The target was a DUF4174 domain-containing protein from Rhodobacterales.

Target sequence: MSEFQWLKRPVVVFANSPADPRYVEQMQLINERLDVLADRDVVVITDTDPGARSAIRQKLRARDFMIVLISKEGTVVLRKPFPWDVRELSRSIDKLPLRQQEIRDRRDVLRR

Starting binder: MEKVSYVAERKGDIFTYTYHYEGFDDESGELTDKIDIIIILKSDSEEKAYEEFEQTLENVLNFN

Here is the predicted structure of the unmutated complex.
Amino acid sequence: MSEFQWLKRPVVVFANSPADPRYVEQMQLINERLDVLADRDVVVITDTDPGARSAIRQKLRARDFMIVLISKEGTVVLRKPFPWDVRELSRSIDKLPLRQQEIRDRRDVLRR
Amino acid sequence: MEKVSYVAERKGDIFTYTYHYEGFDDESGELTDKIDIIIILKSDSEEKAYEEFEQTLENVLNFN
């Protein structure tokens, strides 16, 4: 039995400006693998304006570049202070119990 | 949500919606949120993709 609050897994990207080279690299990595992210129910949230003091920035306590993976259950899974390869991010998602259940369910449909 | 604007892109069966969200405190009028929400969907039709985009956006905005 699956219990989860959210339809998607937030991937939250923080930077001090949209011109930050780390932010630019991270968005390029994301844009190159959109199909991988869609298959894993990822929503990307970006905050490049620390002066706005957005609620999610305060909640996750970001001070500089940071990328955060949040589970469908709403818990922080991992955070990295540097650009994260989407292949590695997707492997981290694939280790989550709910993701493994989703994979099993999809396999059962395809078998029948 | 009175300040709705989004950009939609499609590549094959992948639909990407970028929604810029600005939230303001009702009492003070001060900015409380300034984020982009990028919703990435695989769908066989634009109509279904848009419906999922709306559902996902509502879910994300309530996540705060």
């Amino acid at each position: 039995m699956s219990e989860f609050q959210w339809l998607k897994r937030p991937v939250v990207v923080f930077a001090n400006s949209p011109a930050d080279p780390r932010y630019v690299e991270q968005m390029q990595l994301i844009n190159e693998r959109l199909d991988v992210l869609a298959d894993r129910d990822v929503v990307v949230i970006t905050d490049t304006d620390p002066g706005a003091r957005s609620a999610i920035r305060q909640k996750l306590r970001a001070r500089d570049f940071m990328i955060v993976l949040i589970s469908k259950e709403g818990t922080v899974v991992l955070r990295k202070p540097f650009p994260w390869d989407v292949r590695e991010l997707s492997r981290s998602i694939d280790k989550l119990p709910l993701r493994q259940q989703e994979i099993r369910d999809r396999r059962d449909v395809l078998r029948r | 949500m009175e300040k709705v604007s989004y950009v939609a892109e499609r590549k094959g069966d992948i639909f990407t919606y970028t929604y810029h969200y600005e939230g303001f405190d009702d009492e003070s009028g001060e900015l409380t949120d300034k984020i982009d929400i990028i919703i990435i969907l695989k769908s066989d039709s634009e109509e279904k993709a848009y419906e999922e985009f709306e559902q996902t956006l509502e879910n994300v905005l309530n996540f705060n």

Every structure and effect reported here came from a computer model of the interface, not from measurement.

## Round 1

D36T/I40Y/Q55L/N59L altered binder Asp36, backbone-paired with target Thr46; Ile40, against target Leu34, Leu37 and Ala38; Gln55, without steady contact; and Asn59, against target Leu7. Think of this set as a predicted downgrade to binding. Tyr40 added target Val44, while Leu59 only grazed Leu7. The ring may have fitted the hydrophobic patch poorly, though no change was isolated.

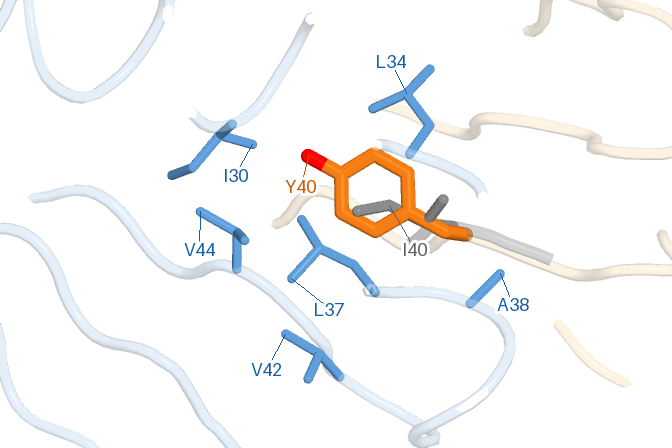
I40Y, with the old side chain gray, the new one orange, and target residues including Leu34, Leu37 and Ala38 blue. Each close-up shows one of several predicted models, with close polar atoms joined by dashes; the text counts only contacts that most of the models share.

## Round 2

I14T/L31I/I40V/N59R replaced residues resting on target Asp35, Ala52, the Leu34 patch and Leu7, respectively. Following these changes, the binder was predicted to bind less tightly. Thr14 moved to target Leu34, Ile31 loosened from Ala52, and Val40 lost Leu37. Valine was perhaps too short to fill the patch.

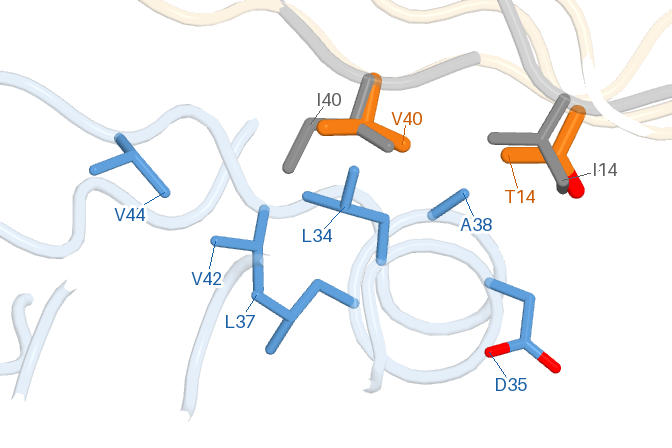
I40V and I14T near target Leu34, Asp35, Leu37 and Ala38.

## Round 3

K34N/N59Q changed binder Lys34, which salt-bridged target Asp49 and contacted Ala52 and Ser54, and Asn59, against target Leu7. For this variant, predicted affinity stayed about level with the incumbent, which was retained. Asn34 hydrogen-bonded to target Asp49, and Gln59 to the target's Leu7 backbone. Either the salt bridge mattered little or the new bonds compensated.

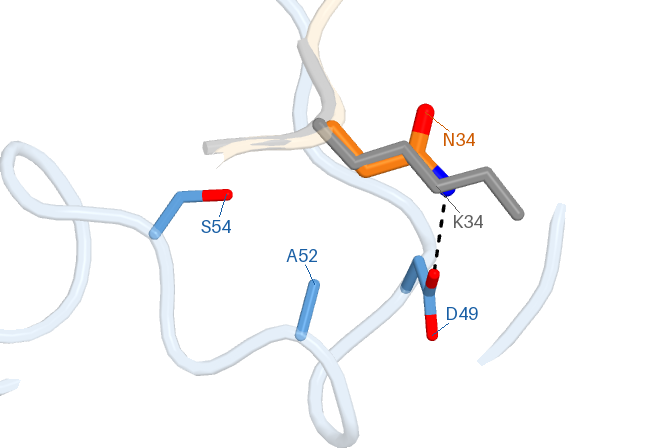
K34N beside target Asp49, Ala52 and Ser54.

## Round 4

L31F/D36V/I38V/E52F altered binder Leu31, against target Ala52; Asp36 and Ile38, backbone-paired with target Thr46 and Val44; and Glu52, salt-bridged to target Lys8. The set amounted to a large downgrade in modelled binding. The strand slipped two residues, pairing Val36 with target Thr48 and Val38 with Thr46, and Phe52 could form no salt bridge. Both effects probably hurt.

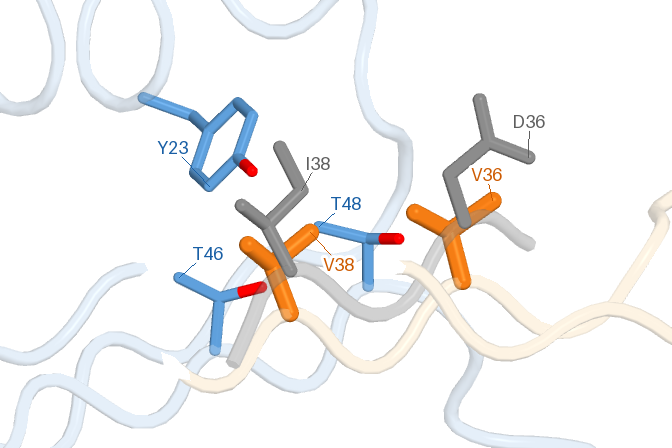
I38V and D36V near target Tyr23, Thr46 and Thr48, with the old binder laid onto the new pose.

## Round 5

L31V/I35N replaced side chains lying against target Ala52 and Ile45. After this pair, the binder was expected to hold less tightly. Both new residues made only glancing contact. Polar asparagine was probably a poor partner for the target's hydrophobic Ile45, although shortening binder Leu31 may have contributed.

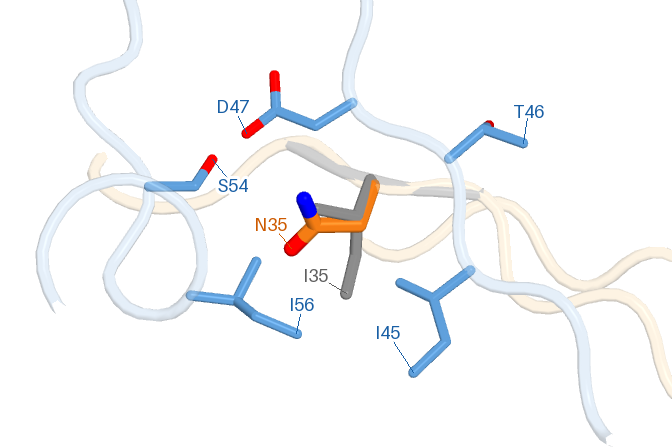
I35N near target Ile45, Asp47 and Ile56.

## Round 6

T32L/K34W/D36M/I38V changed the lysine bridging to target Asp49 and three residues backbone-paired with target Ala55, Thr46 and Val44. Computed affinity fell far below the incumbent's. Leu32 lost its backbone bond and Trp34 lay against target Asp49 without a complementary charge, while Met36 and Val38 stayed paired. Bulkier side chains may have unsettled this end of the strand.

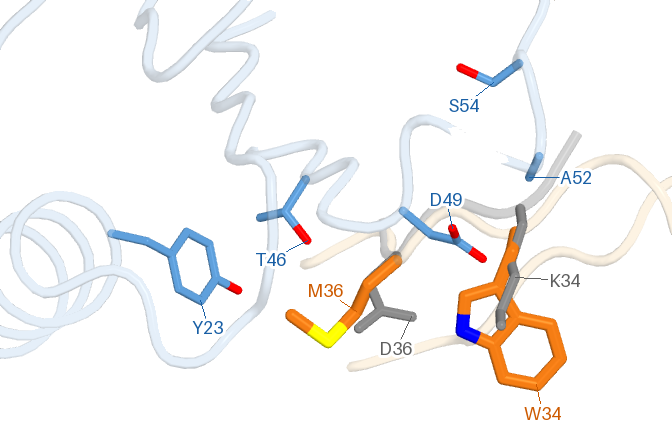
K34W and D36M near target Tyr23, Thr46 and Asp49.

## Round 7

D33N/S45D/K48E/E58S altered binder Asp33, hydrogen-bonded to the backbone of target Ala55, and three residues without steady contacts. Think of these changes as a predicted upgrade, and the variant became the incumbent. Asn33 lay against target Ser54 and hydrogen-bonded to it, although binder Thr32 lost its backbone bond. A neutral residue possibly suited this loop better, but the other changes also altered charge and could have contributed.

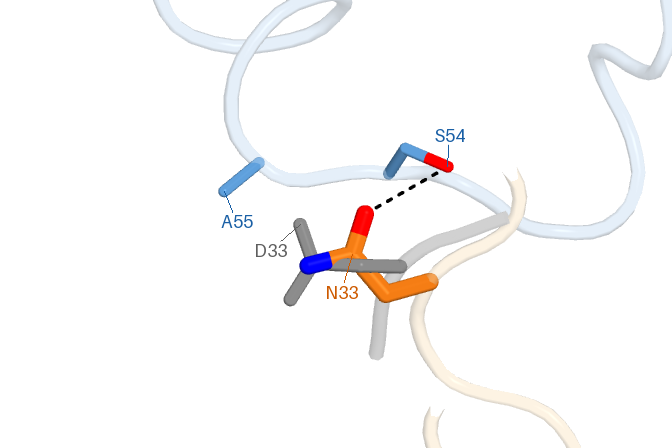
D33N beside target Ser54 and Ala55.

## Round 8

D36M/K42L/F63Y/N64Y changed binder Asp36, paired with target Thr46; Phe63, then against target Met1; and Lys42 and Asn64, which brushed target Ala38 and Ile56. Following these changes, modelled binding was much weaker. Both tyrosines settled on target Ile56, but binder Lys34 lost its bonds to Asp49 and Ser54, and Ile35 left target Ile45. The new packing apparently could not offset a disturbed strand.

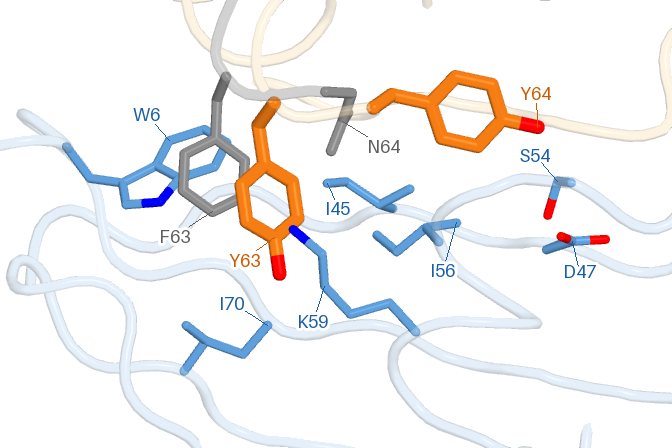
F63Y and N64Y near target Trp6, Ile56 and Lys59.

## Round 9

L31M/N33S/I38F/K42M replaced residues touching target Ala52, Ser54, Val44 and, lightly, Ala38. For this variant, predicted affinity dropped steeply relative to the incumbent. Phe38 stayed paired and added target Met27 and Thr46, but Met31 had no steady partner and binder Lys34 lost Asp49 and Ser54. Accommodating the ring may have strained the strand.

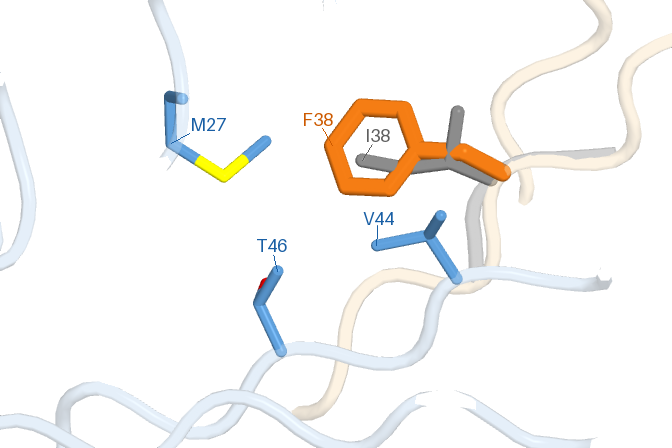
I38F near target Met27, Val44 and Thr46.

## Round 10

K34N/I35A changed the lysine bonded to target Asp49 and Ser54 and the isoleucine against target Ile45. The pair was a large predicted downgrade. Asn34 hydrogen-bonded to target Asp49, Ala35 scarcely reached Ile45, and binder Asn33 lost Ser54. Since K34N had been tolerated in round 3, albeit in another background, trimming Ile35 was the likelier cause.

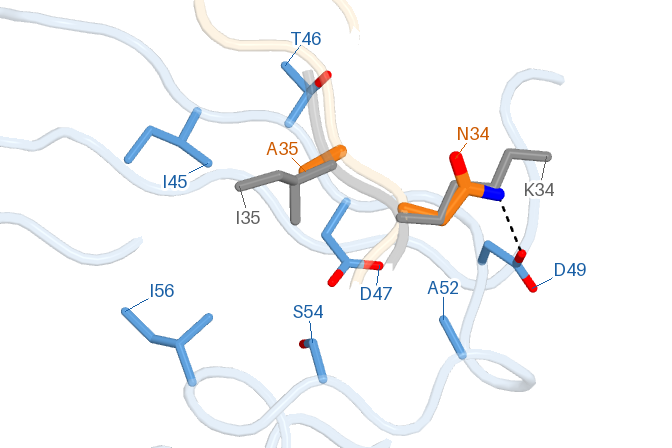
K34N and I35A near target Ile45, Asp49 and Ser54.

## Round 11

R10K/Q55H altered two binder residues with no lasting target contact. Following these changes, the binder was expected to bind about as tightly as the incumbent, and neither was kept. Lys10 remained unengaged and His55 only skimmed target Leu7, suggesting that both positions were peripheral.

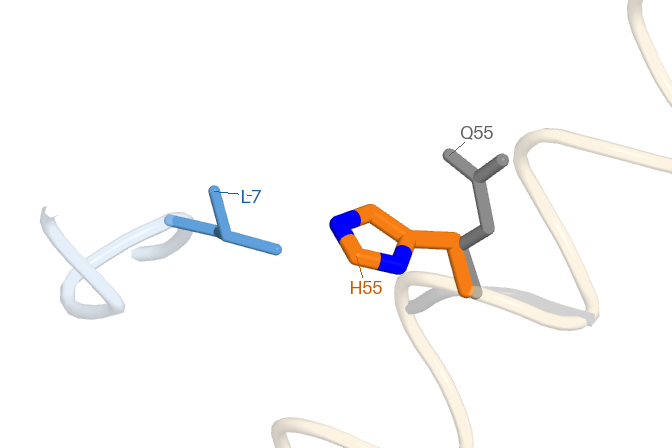
Q55H beside target Leu7.

## Round 12

N33A/I39T changed binder Asn33, hydrogen-bonded to target Ser54, and Ile39, which grazed target Val43. Predicted affinity rose, and this variant became the incumbent. Ala33 only brushed target Ala52 and Ser54, and Thr39 had no steady contact.

Elsewhere, binder Lys11 bonded to the backbone of target Asn31 and joined Ile14 against target Leu34, while binder Ile35 left Ile45 and Lys34 left Ser54. A closer fit to the target helix may have helped, but contacts at the changed positions did not explain the gain.

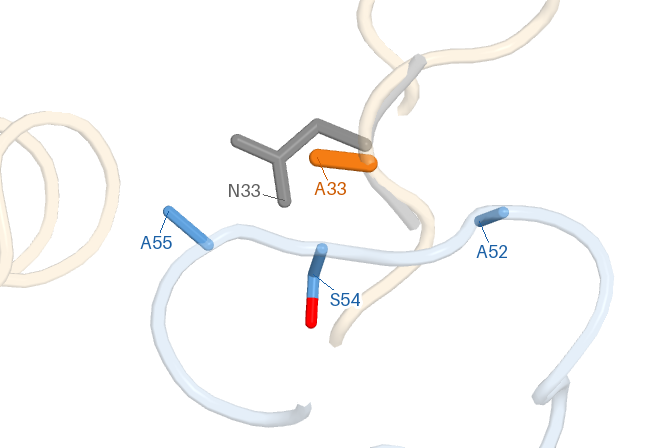
N33A beside target Ala52, Ser54 and Ala55.

## Round 13

L31Q/I38V/E52D/F63M replaced the partners of target Ala52, Val44 and Lys8, plus binder Phe63, now nestled among target Trp6, Ile56, Lys59, Leu60 and Ile70. Think of this set as a downgrade to computed binding. The first three positions kept their partners, but Met63 lay only against target Gln5. Vacating the largely hydrophobic pocket was a plausible cost, as was the loss of binder Lys11's contacts.

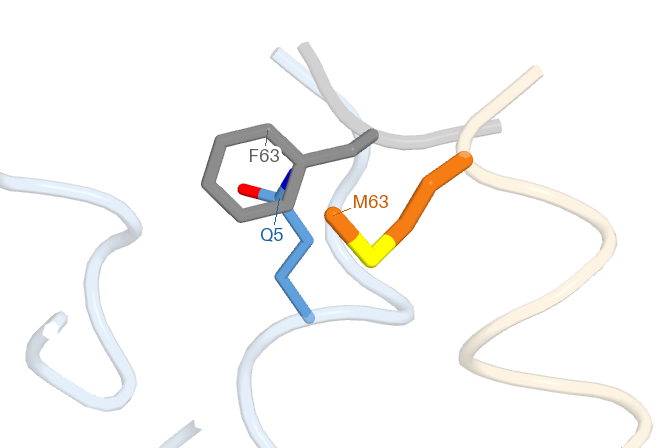
F63M near target Gln5, with the old binder laid onto the new pose.

## Round 14

T32D/K34N/K42L/F63S changed binder Thr32, which skimmed target Ala52 to Ser54; Lys34 and Lys42, salt-bridged to target Asp49 and Asp39; and the pocket-filling Phe63. Afterwards, the binder was predicted to bind far less tightly. It could not be placed reliably, so its contacts were unknown. Removing two salt bridges and an aromatic anchor together was perhaps too much.

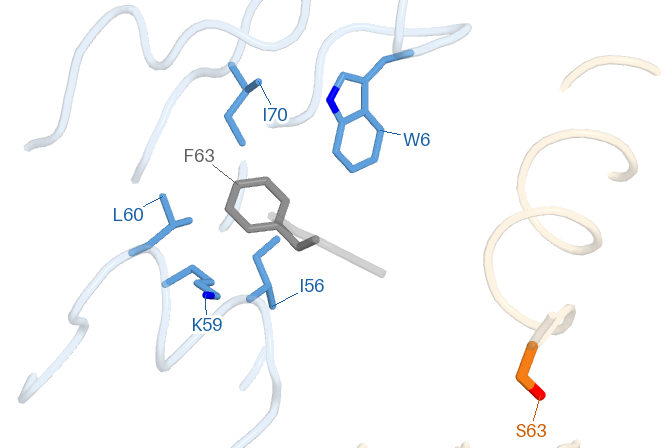
F63S near target Trp6, Ile56, Leu60 and Ile70, with the variant laid onto the earlier design's pose.

## Round 15

V60L/N64Y altered binder Val60, against target Trp6, Ile45 and Ile56, and Asn64, which grazed target Lys59. For this variant, modelled affinity fell relative to the incumbent. Both positions kept the same partners, so the contacts left the decline unexplained.

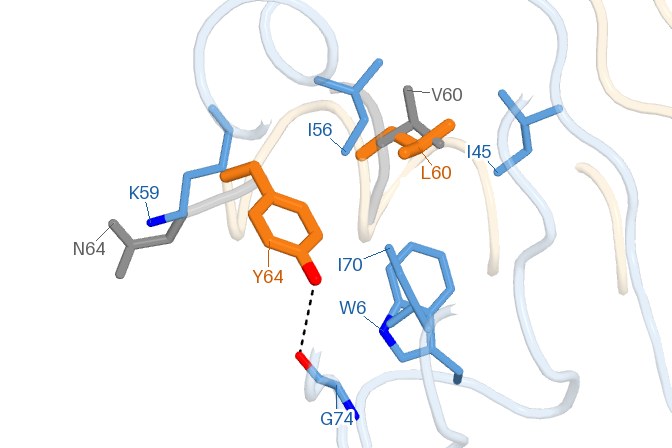
V60L and N64Y near target Trp6, Ile45, Ile56 and Lys59.

## Round 16

K11Y/I40V/L41I/N59E changed binder Lys11, on target Asn31 and Leu34; Ile40, on the Leu34 patch and backbone-bonded to target Lys8; Leu41, grazing that lysine; and Asn59, on target Gln5 and Trp6. The set was a predicted downgrade. Glu59 bonded to the target backbone at Leu7 and Lys8, but Tyr11 disengaged, Val40 lost target Leu37 and Lys8, and binder Lys34 lost its salt bridge. A looser hold on the target helix probably contributed.

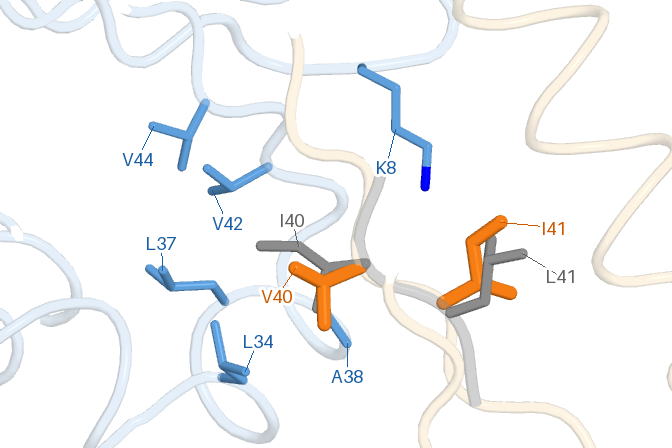
I40V and L41I near target Lys8, Leu34, Leu37 and Ala38.

## Final design

The best design came from round 12 and was predicted to bind more tightly than the start. It carried D33A/I39T/S45D/K48E/E58S.

Final binder: MEKVSYVAERKGDIFTYTYHYEGFDDESGELTAKIDIITILKSDDEEEAYEEFEQTLSNVLNFN

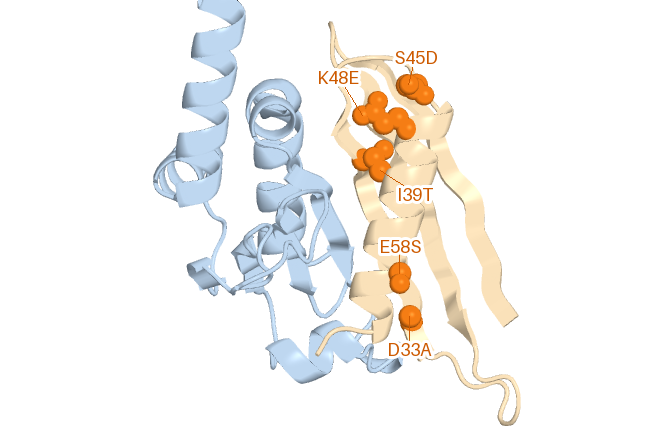
The final complex, with the target pale blue, the binder pale orange and side chains that differ from the start as orange spheres.

The predictions favored a binder strand paired through positions 36 and 38 with target Thr46 and Val44, flanked by well-fitted hydrophobic side chains. On the binder, these were Ile40 against the target's Leu34 helix, Ile35 beside its strand, and Val60 and aromatic Phe63 around its Trp6 and Ile56. Binder Lys34, Lys42 and Glu52 supplied charges complementary to target Asp49, Asp39 and Lys8, while Lys11 reached the target helix. Both predicted gains included an uncharged replacement at binder position 33.

The predictions disfavored variants with a small or polar residue at binder position 35, valine or an aromatic ring at 38 or 40, tyrosine at 64, or any tested replacement of Leu31, Asp36 or Phe63. Because changes always came in groups, each of these preferences remained an inference.